Mutating a minibinder against peptidoglycan-associated lipoprotein Pal

The target was the bacterial peptidoglycan-associated lipoprotein Pal: MGTVYFPFNASDLTEEARATLAQNADYLARRPDTKVQIEGHCDNRGSTEYNLALGERRALSVKAYLVKLGVAPDRMEVISYGEERPADPDQSEEAFARNRRAEFKPLSP

The starting binder was: GEDEDEDEDEDEDTWILLRVRNAAGEVIRQYALSPRIARRYRRYLRRNRRALFPGQPITITMERRRLR

Folding the sequences together gives this model.
């Protein structure tokens, strides 16, 4: 399942993010017993509390869109990691862009 | 000096699963936090409960977890 990326300080879904989520919804439709955790993540700019809330908004935006595409809400849970689990700990803009993301983790088959 | 750092280093793999549950017991918010940040964020959620969860009874729980 593909990772979704966000612009700085945003939780709105880009066109590219929606295309990735359409593929993820199709994946979940083909595997009706699979449940997933949607992890919200941020780069390390801003306060920890701000980024915890932003990570949550990102993950909720993803869940809401997948529900719109027909994925049952009880198949998805949301968690925010804020800034605490960077995909890339470097301080470049490329690293920040990789960190502003929502990841999918399987919870059951 | 004589002032020792009272904050002990936590286990590097220890983190806190902070959950907010509604009256039905359903998890409505969930956060993965270091222990110090988890305590601070619980306080933030409690202080701002009426603004964040208007008219909604909630329970906040914290569970220690290891990633390995």
């Amino acid at each position: 399942m593909g990772t979704v990326y966000f612009p700085f300080n945003a939780s709105d879904l880009t066109e590219e993010a929606r295309a990735t989520l359409a593929q993820n919804a199709d994946y979940l439709a083909r595997r009706p017993d699979t449940k997933v955790q949607i992890e919200g993540h941020c780069d390390n700019r801003g306060s920890t509390e701000y980024n915890l809330a932003l990570g949550e908004r990102r993950a909720l935006s993803v869940k809401a869109y997948l529900v719109k595409l027909g994925v049952a809400p009880d198949r998805m849970e949301v968690i925010s990691y804020g800034e605490e689990r960077p995909a890339d700990p470097d301080q470049s803009e490329e690293a920040f862009a990789r960190n502003r993301r929502a990841e999918f983790k399987p919870l059951s088959p | 000096g004589e002032d020792e750092d009272e904050d002990e280093d936590e286990d590097e793999d220890t983190w806190i699963l902070l959950r907010v549950r509604n009256a039905a017991g359903e998890v409505i918010r969930q956060y993965a936090l270091s222990p110090r940040i988890a305590r601070r964020y619980r306080r933030y959620l409690r202080r701002n409960r009426r603004a964040l969860f208007p008219g909604q009874p909630i329970t906040i729980t914290m569970e220690r977890r290891r990633l390995r």

All structures and binding effects here are model predictions, so experiments might show something different.

Once trial 1 had changed the binder's glutamine 30 to tryptophan and tyrosine 31 to glutamine, predicted affinity was lower than for the starting baseline. Both sat on the binder's second strand. Gln30 had hydrogen-bonded to Pal's Glu77 and Val78 backbone, while Tyr31 lay against Pal's Leu52 and Ser80 and hydrogen-bonded to Glu56. The variant could not be placed reliably, and either mutation could have been responsible.

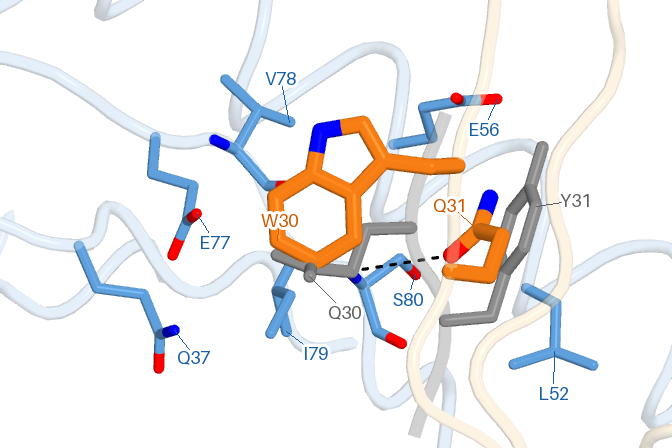
Glutamine 30 to tryptophan and tyrosine 31 to glutamine near Pal's Leu52, Glu56 and Glu77, with old side chains gray, new ones orange and target residues blue. These views use one predicted model apiece and draw its polar contacts as dashes; the discussion ignores those that don't recur across predictions.

Trial 2 changed isoleucine 37 to aspartate and leucine 67 to methionine. What followed was weaker predicted binding. Ile37, on the binder's second helix, had rested on Pal's Thr48, and the loop residue Leu67 only grazed Pal's Arg85. The pose became uncertain, perhaps because aspartate brought negative charge near Pal's Glu84.

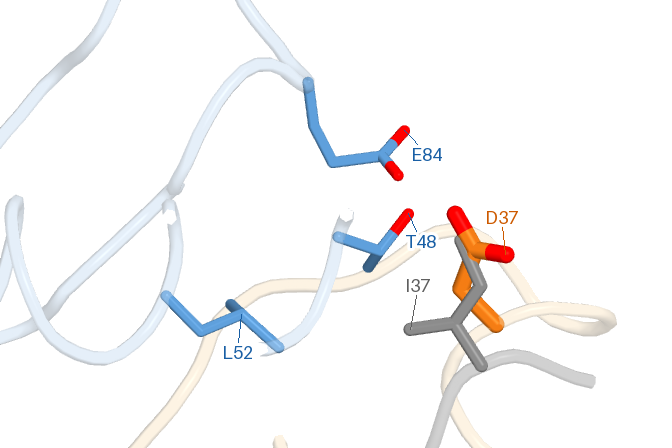
Isoleucine 37 to aspartate, with Pal's Thr48, Leu52 and Glu84.

From what the model said of trial 3, arginine 29 to tyrosine with tyrosine 31 to phenylalanine likely diminished binding. Arg29 had formed a salt bridge with Pal's Glu56. The pair removed both that charge and the hydroxyl serving the same glutamate, and no dependable pose emerged.

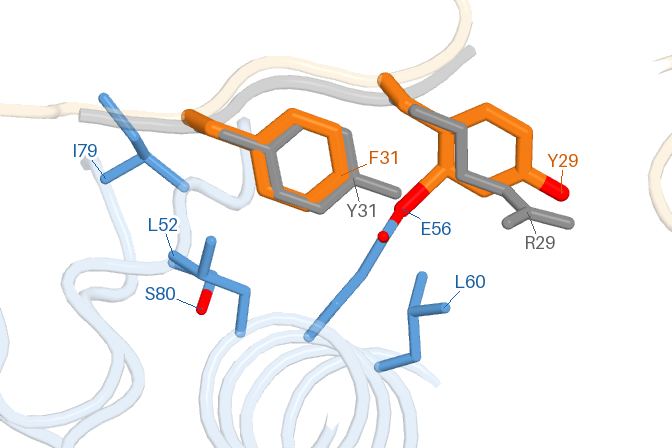
Arginine 29 to tyrosine and tyrosine 31 to phenylalanine, with Pal's Leu52 and Glu56.

In trial 4, tyrosine 31 to valine with alanine 32 to glutamate lowered predicted binding. Ala32 had touched Pal's Ile79 and Tyr81 while pairing backbones with Ser80. The complex was too uncertain to read, but valine lacks tyrosine's reach, and glutamate probably suited those greasy neighbors poorly.

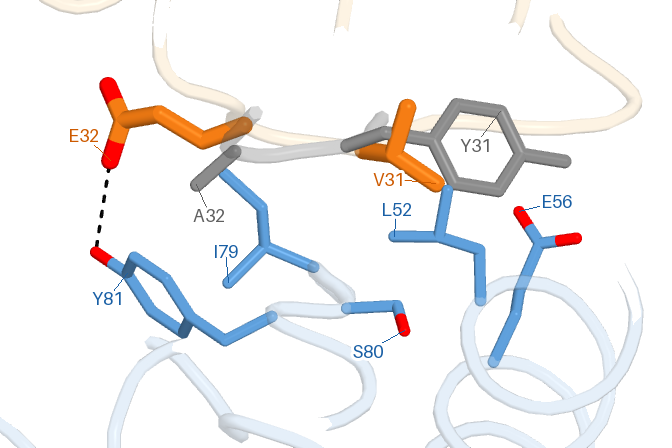
Tyrosine 31 to valine and alanine 32 to glutamate, with Pal's Leu52, Ile79 and Tyr81.

My read on trial 5, alanine 32 to lysine with tyrosine 41 to phenylalanine, was a probable loss in predicted affinity. The binder's helical Tyr41 had leaned on Pal's Glu49 and Leu52. No clear pose remained, and either charge had now failed to help at position 32, though neither was tried alone.

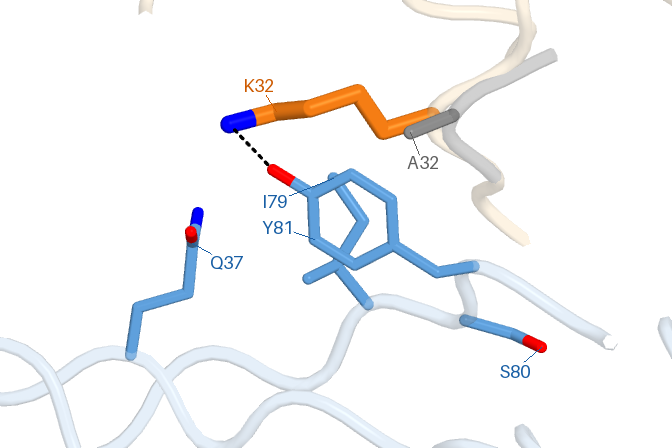
Alanine 32 to lysine, with Pal's Ile79, Ser80 and Tyr81.

On a quick pass, trial 6, glutamine 30 to valine with leucine 33 to histidine, seemed to hurt modelled binding. Valine could not replace Gln30's side-chain hydrogen bonds, and histidine put a polar ring where Leu33 had met Pal's Leu52. The binder's placement was unresolved.

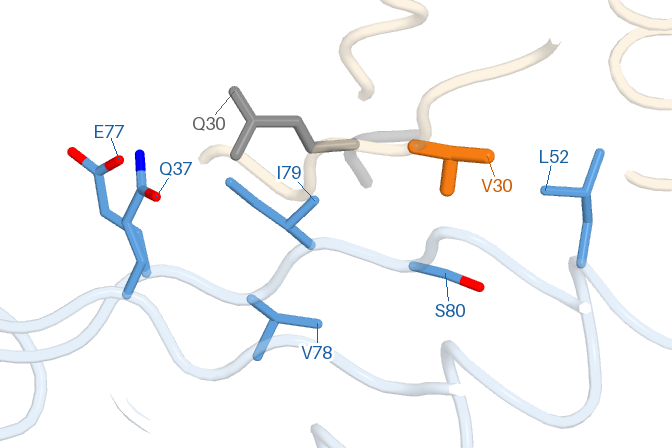
Glutamine 30 to valine, with Pal's Glu77, Val78 and Ile79.

Once trial 7 had introduced alanine 32 to glycine and leucine 33 to glutamine, predicted affinity was about unchanged. Gly32 gave up the packing on Pal's Ile79 and Tyr81 but kept the backbone bond to Ser80, and Gln33 still reached Leu52. Strand pairing may have been enough to hold things together. The baseline stayed.

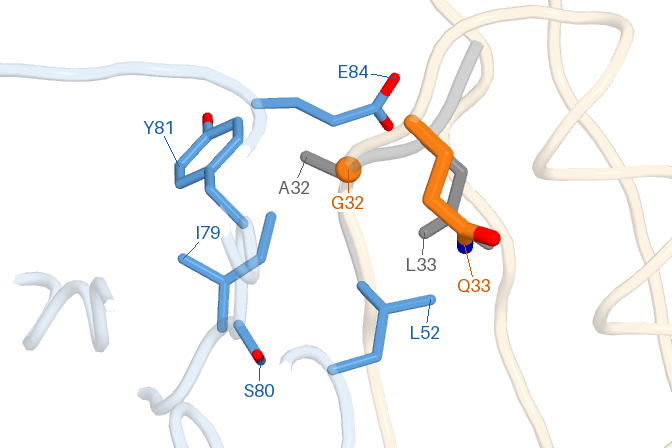
Alanine 32 to glycine and leucine 33 to glutamine, with Pal's Leu52, Ile79 and Ser80.

Trial 8 changed arginine 29 to leucine and leucine 67 to methionine. The computed result was impaired binding, with no trustworthy pose. As in trial 3, the charge partnering Pal's Glu56 was gone, a plausible cause, although Met67 had also appeared in an earlier loss.

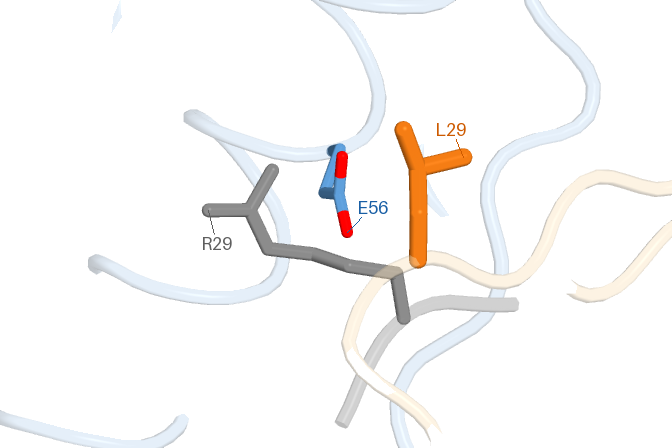
Arginine 29 to leucine, with Pal's Glu56.

According to the model, trial 9, tyrosine 31 to histidine with leucine 33 to isoleucine, likely weakened binding. Both original residues had covered Pal's Leu52. A smaller ring and a beta-branched side chain may have fitted it less well, but the structure was too doubtful to tell.

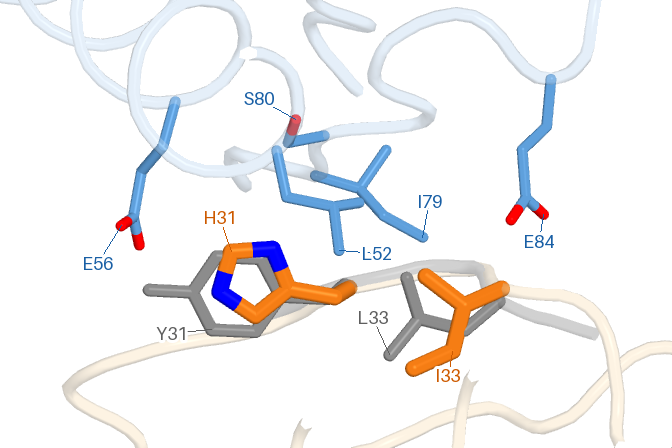
Tyrosine 31 to histidine and leucine 33 to isoleucine, with Pal's Leu52 and Glu56.

In trial 10, leucine 33 to arginine with tyrosine 41 to valine kept predicted binding roughly steady. Both replaced residues had touched Pal's Leu52, and the new pose was unreliable, so contacts did not explain the tolerance. The starting design remained the baseline.

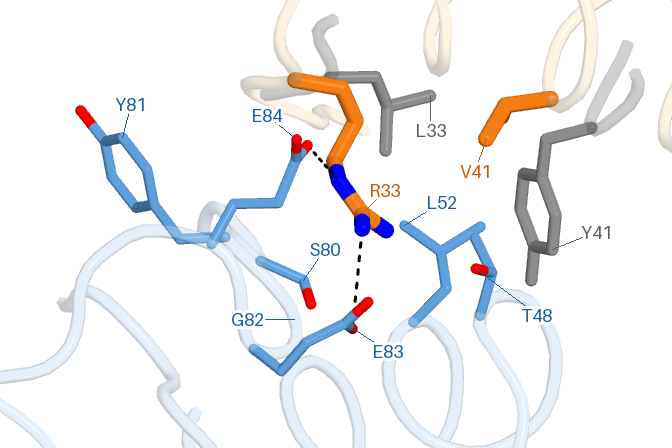
Leucine 33 to arginine and tyrosine 41 to valine, with Pal's Thr48, Leu52 and Glu84.

My read on trial 11, glutamine 30 to arginine with isoleucine 37 to threonine, was a probable gain in predicted affinity. Arg30 let go of Pal's Val78 but formed a salt bridge with Glu77, keeping the Ile79 packing and Ser80 backbone bond. Thr37 traded Pal's Thr48 for a hydrogen bond to Glu84. Both suited acidic partners, apparently outweighing the lost salt bridge between the binder's Arg40 and Pal's Glu49. This became the baseline.

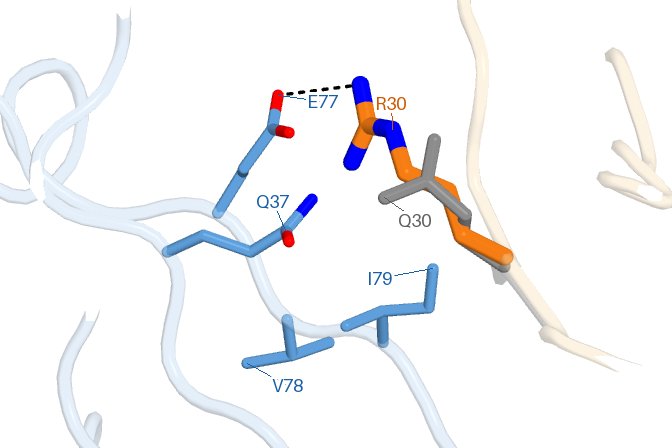
Glutamine 30 to arginine, with Pal's Glu77, Val78 and Ile79.

At first glance, trial 12, leucine 33 to lysine with leucine 67 to glutamine, seemed to hurt modelled binding badly. The leucines had been packing on Pal's Leu52 and Arg85 respectively, and the variant found no convincing pose. Since arginine had been tolerated at 33, charge alone was an unlikely explanation.

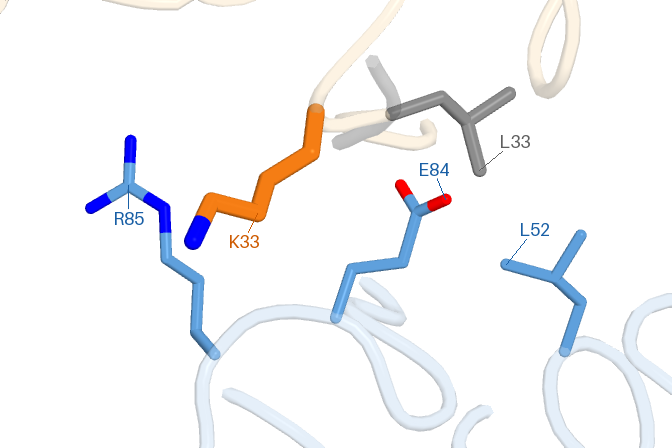
Leucine 33 to lysine laid onto the earlier design's pose, with Pal's Leu52, Glu84 and Arg85.

Once trial 13 had added alanine 32 to methionine and arginine 40 to lysine, predicted affinity was much higher. Met32 kept alanine's partners, Pal's Ile79, Tyr81 and Ser80, and its longer nonpolar chain plausibly covered the first two better. Position 40 had no lasting contact before or after, while the binder's Arg68 gained a backbone hydrogen bond to Pal's Arg85. Methionine looked the likelier contributor but was not isolated. Both mutations joined the baseline.

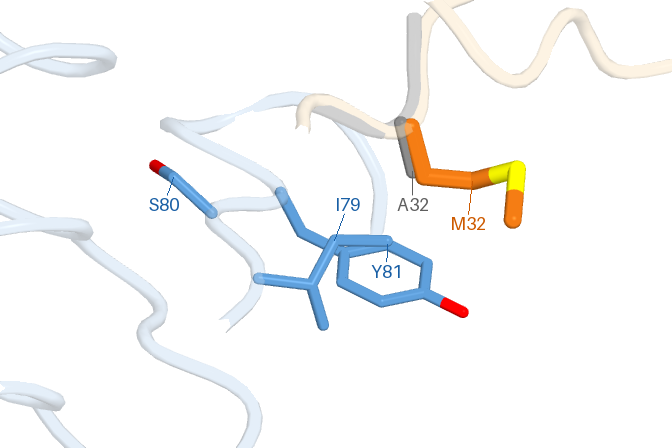
Alanine 32 to methionine, with Pal's Ile79, Ser80 and Tyr81.

Trial 14 changed leucine 33 to isoleucine and leucine 67 to tyrosine. What followed was severely impaired predicted binding. Ile33 still met Pal's Leu52, and Tyr67 hydrogen-bonded to Arg85 but lost leucine's contact with Tyr81. The binder's Trp15 and Arg68 also lost hold of Arg85, so the new bond may have cost more than it brought.

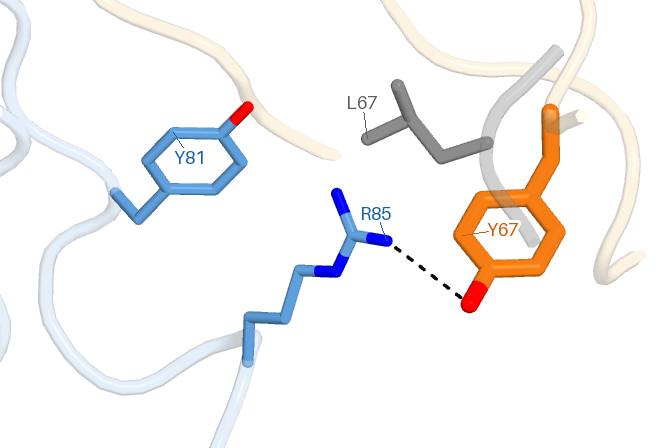
Leucine 67 to tyrosine, with Pal's Tyr81 and Arg85.

From what the model said of trial 15, serine 34 to lysine with arginine 68 to glutamine likely enhanced binding. Lys34, in a binder loop, kept the backbone bond to Pal's Glu84 and replaced serine's side-chain hydrogen bond with packing. Gln68 lost the backbone bond to Pal's Arg85 and only brushed it. Adding positive charge near a glutamate and removing it near an arginine may have helped, though no new salt bridge appeared. Both were carried forward.

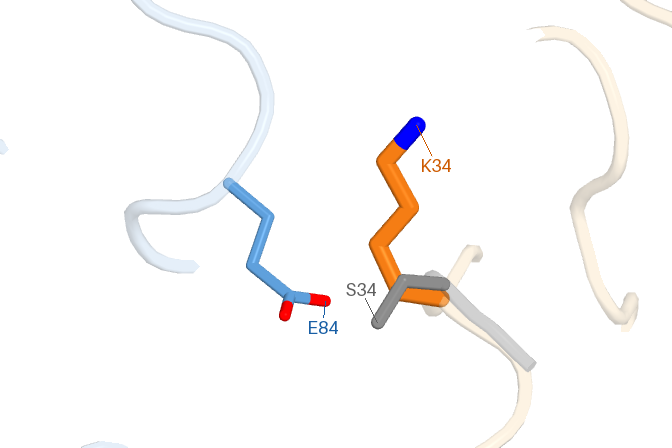
Serine 34 to lysine, with Pal's Glu84.

In trial 16, tyrosine 31 to glutamate with threonine 37 to isoleucine sharply lowered predicted binding and left the pose in doubt. Tyr31 had still been packing on Pal's Leu52 and Ser80, and its replacement put an acid near Glu56. Restoring isoleucine also removed the hydroxyl that bonded to Pal's Glu84.

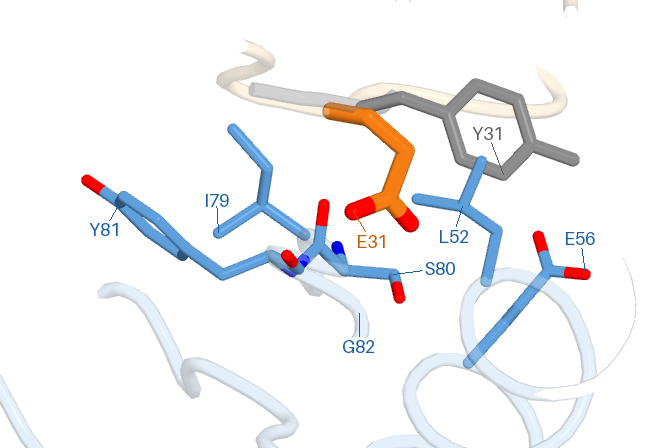
Tyrosine 31 to glutamate laid onto the earlier design's pose, with Pal's Leu52, Glu56 and Ser80.

My read on trial 17, arginine 30 to isoleucine with glutamine 68 to tryptophan, was a probable large loss in predicted affinity. Ile30 kept the packing and backbone pairing but lost the salt bridge to Pal's Glu77, while Trp68 regained a backbone bond to Arg85. The missing charge was the likelier culprit.

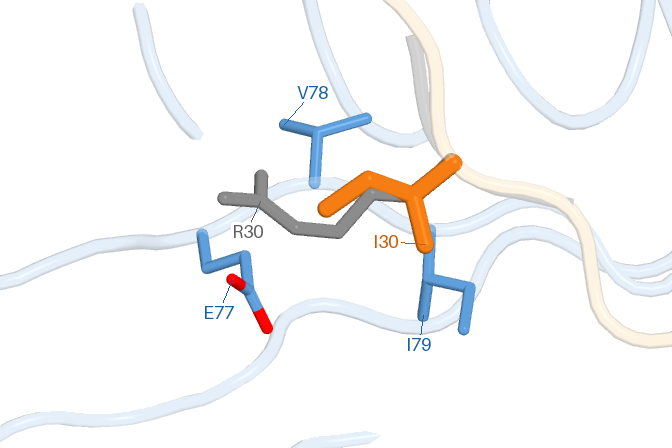
Arginine 30 to isoleucine, with Pal's Glu77, Val78 and Ile79.

On a quick pass, trial 18, arginine 30 to phenylalanine with lysine 34 to asparagine, seemed to hurt modelled binding greatly. Positive charges disappeared beside both Glu77 and Glu84 of Pal, and no credible pose survived. Every hydrophobic replacement at position 30 had accompanied a loss.

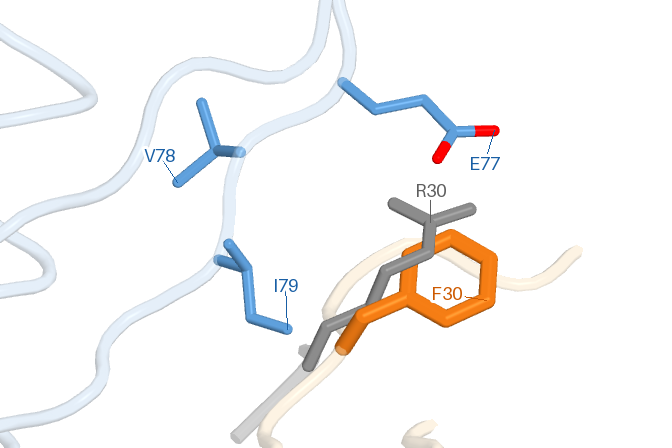
Arginine 30 to phenylalanine, with Pal's Glu77, Val78 and Ile79.

The best design came from trial 15, with a confidently modelled interface and far better predicted binding than the start. It carried Arg30, Met32, Lys34, Thr37, Lys40 and Gln68: GEDEDEDEDEDEDTWILLRVRNAAGEVIRRYMLKPRTARKYRRYLRRNRRALFPGQPITITMERRRLQ

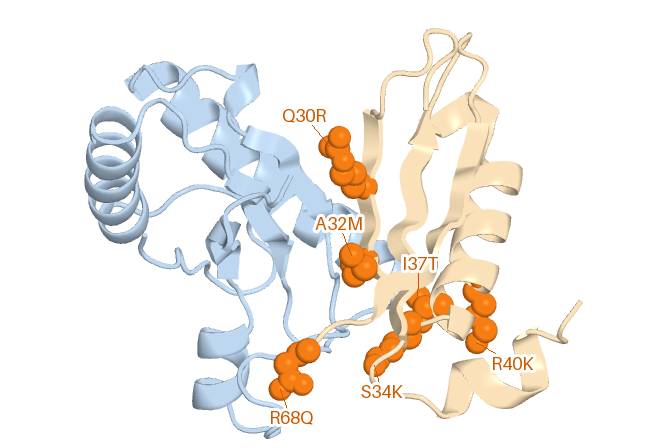
The final complex, with Pal pale blue, the binder pale orange and side chains that differ from the start as orange spheres.

For this target, the predictions favored a binder strand paired with Pal's Ser80 through positions 30 and 32, with arginine at 30 for Glu77 and methionine at 32 over Ile79 and Tyr81. Pal's helix was best served by Arg29 against Glu56 and by Tyr31, Leu33 and Tyr41 around Leu52, though 33 and 41 tolerated some changes. Its loop suited Lys34 and a small hydrogen-bond donor, Thr37, at Glu84, with Trp15 and Leu67 against Tyr81 and Arg85.

The predictions disfavored hydrophobic residues at 30, charges at 32, acids at 31 or 37, and any tested replacement of Arg29, Tyr31 or Leu67. Since mutations always came in pairs, each single-position preference remained an inference.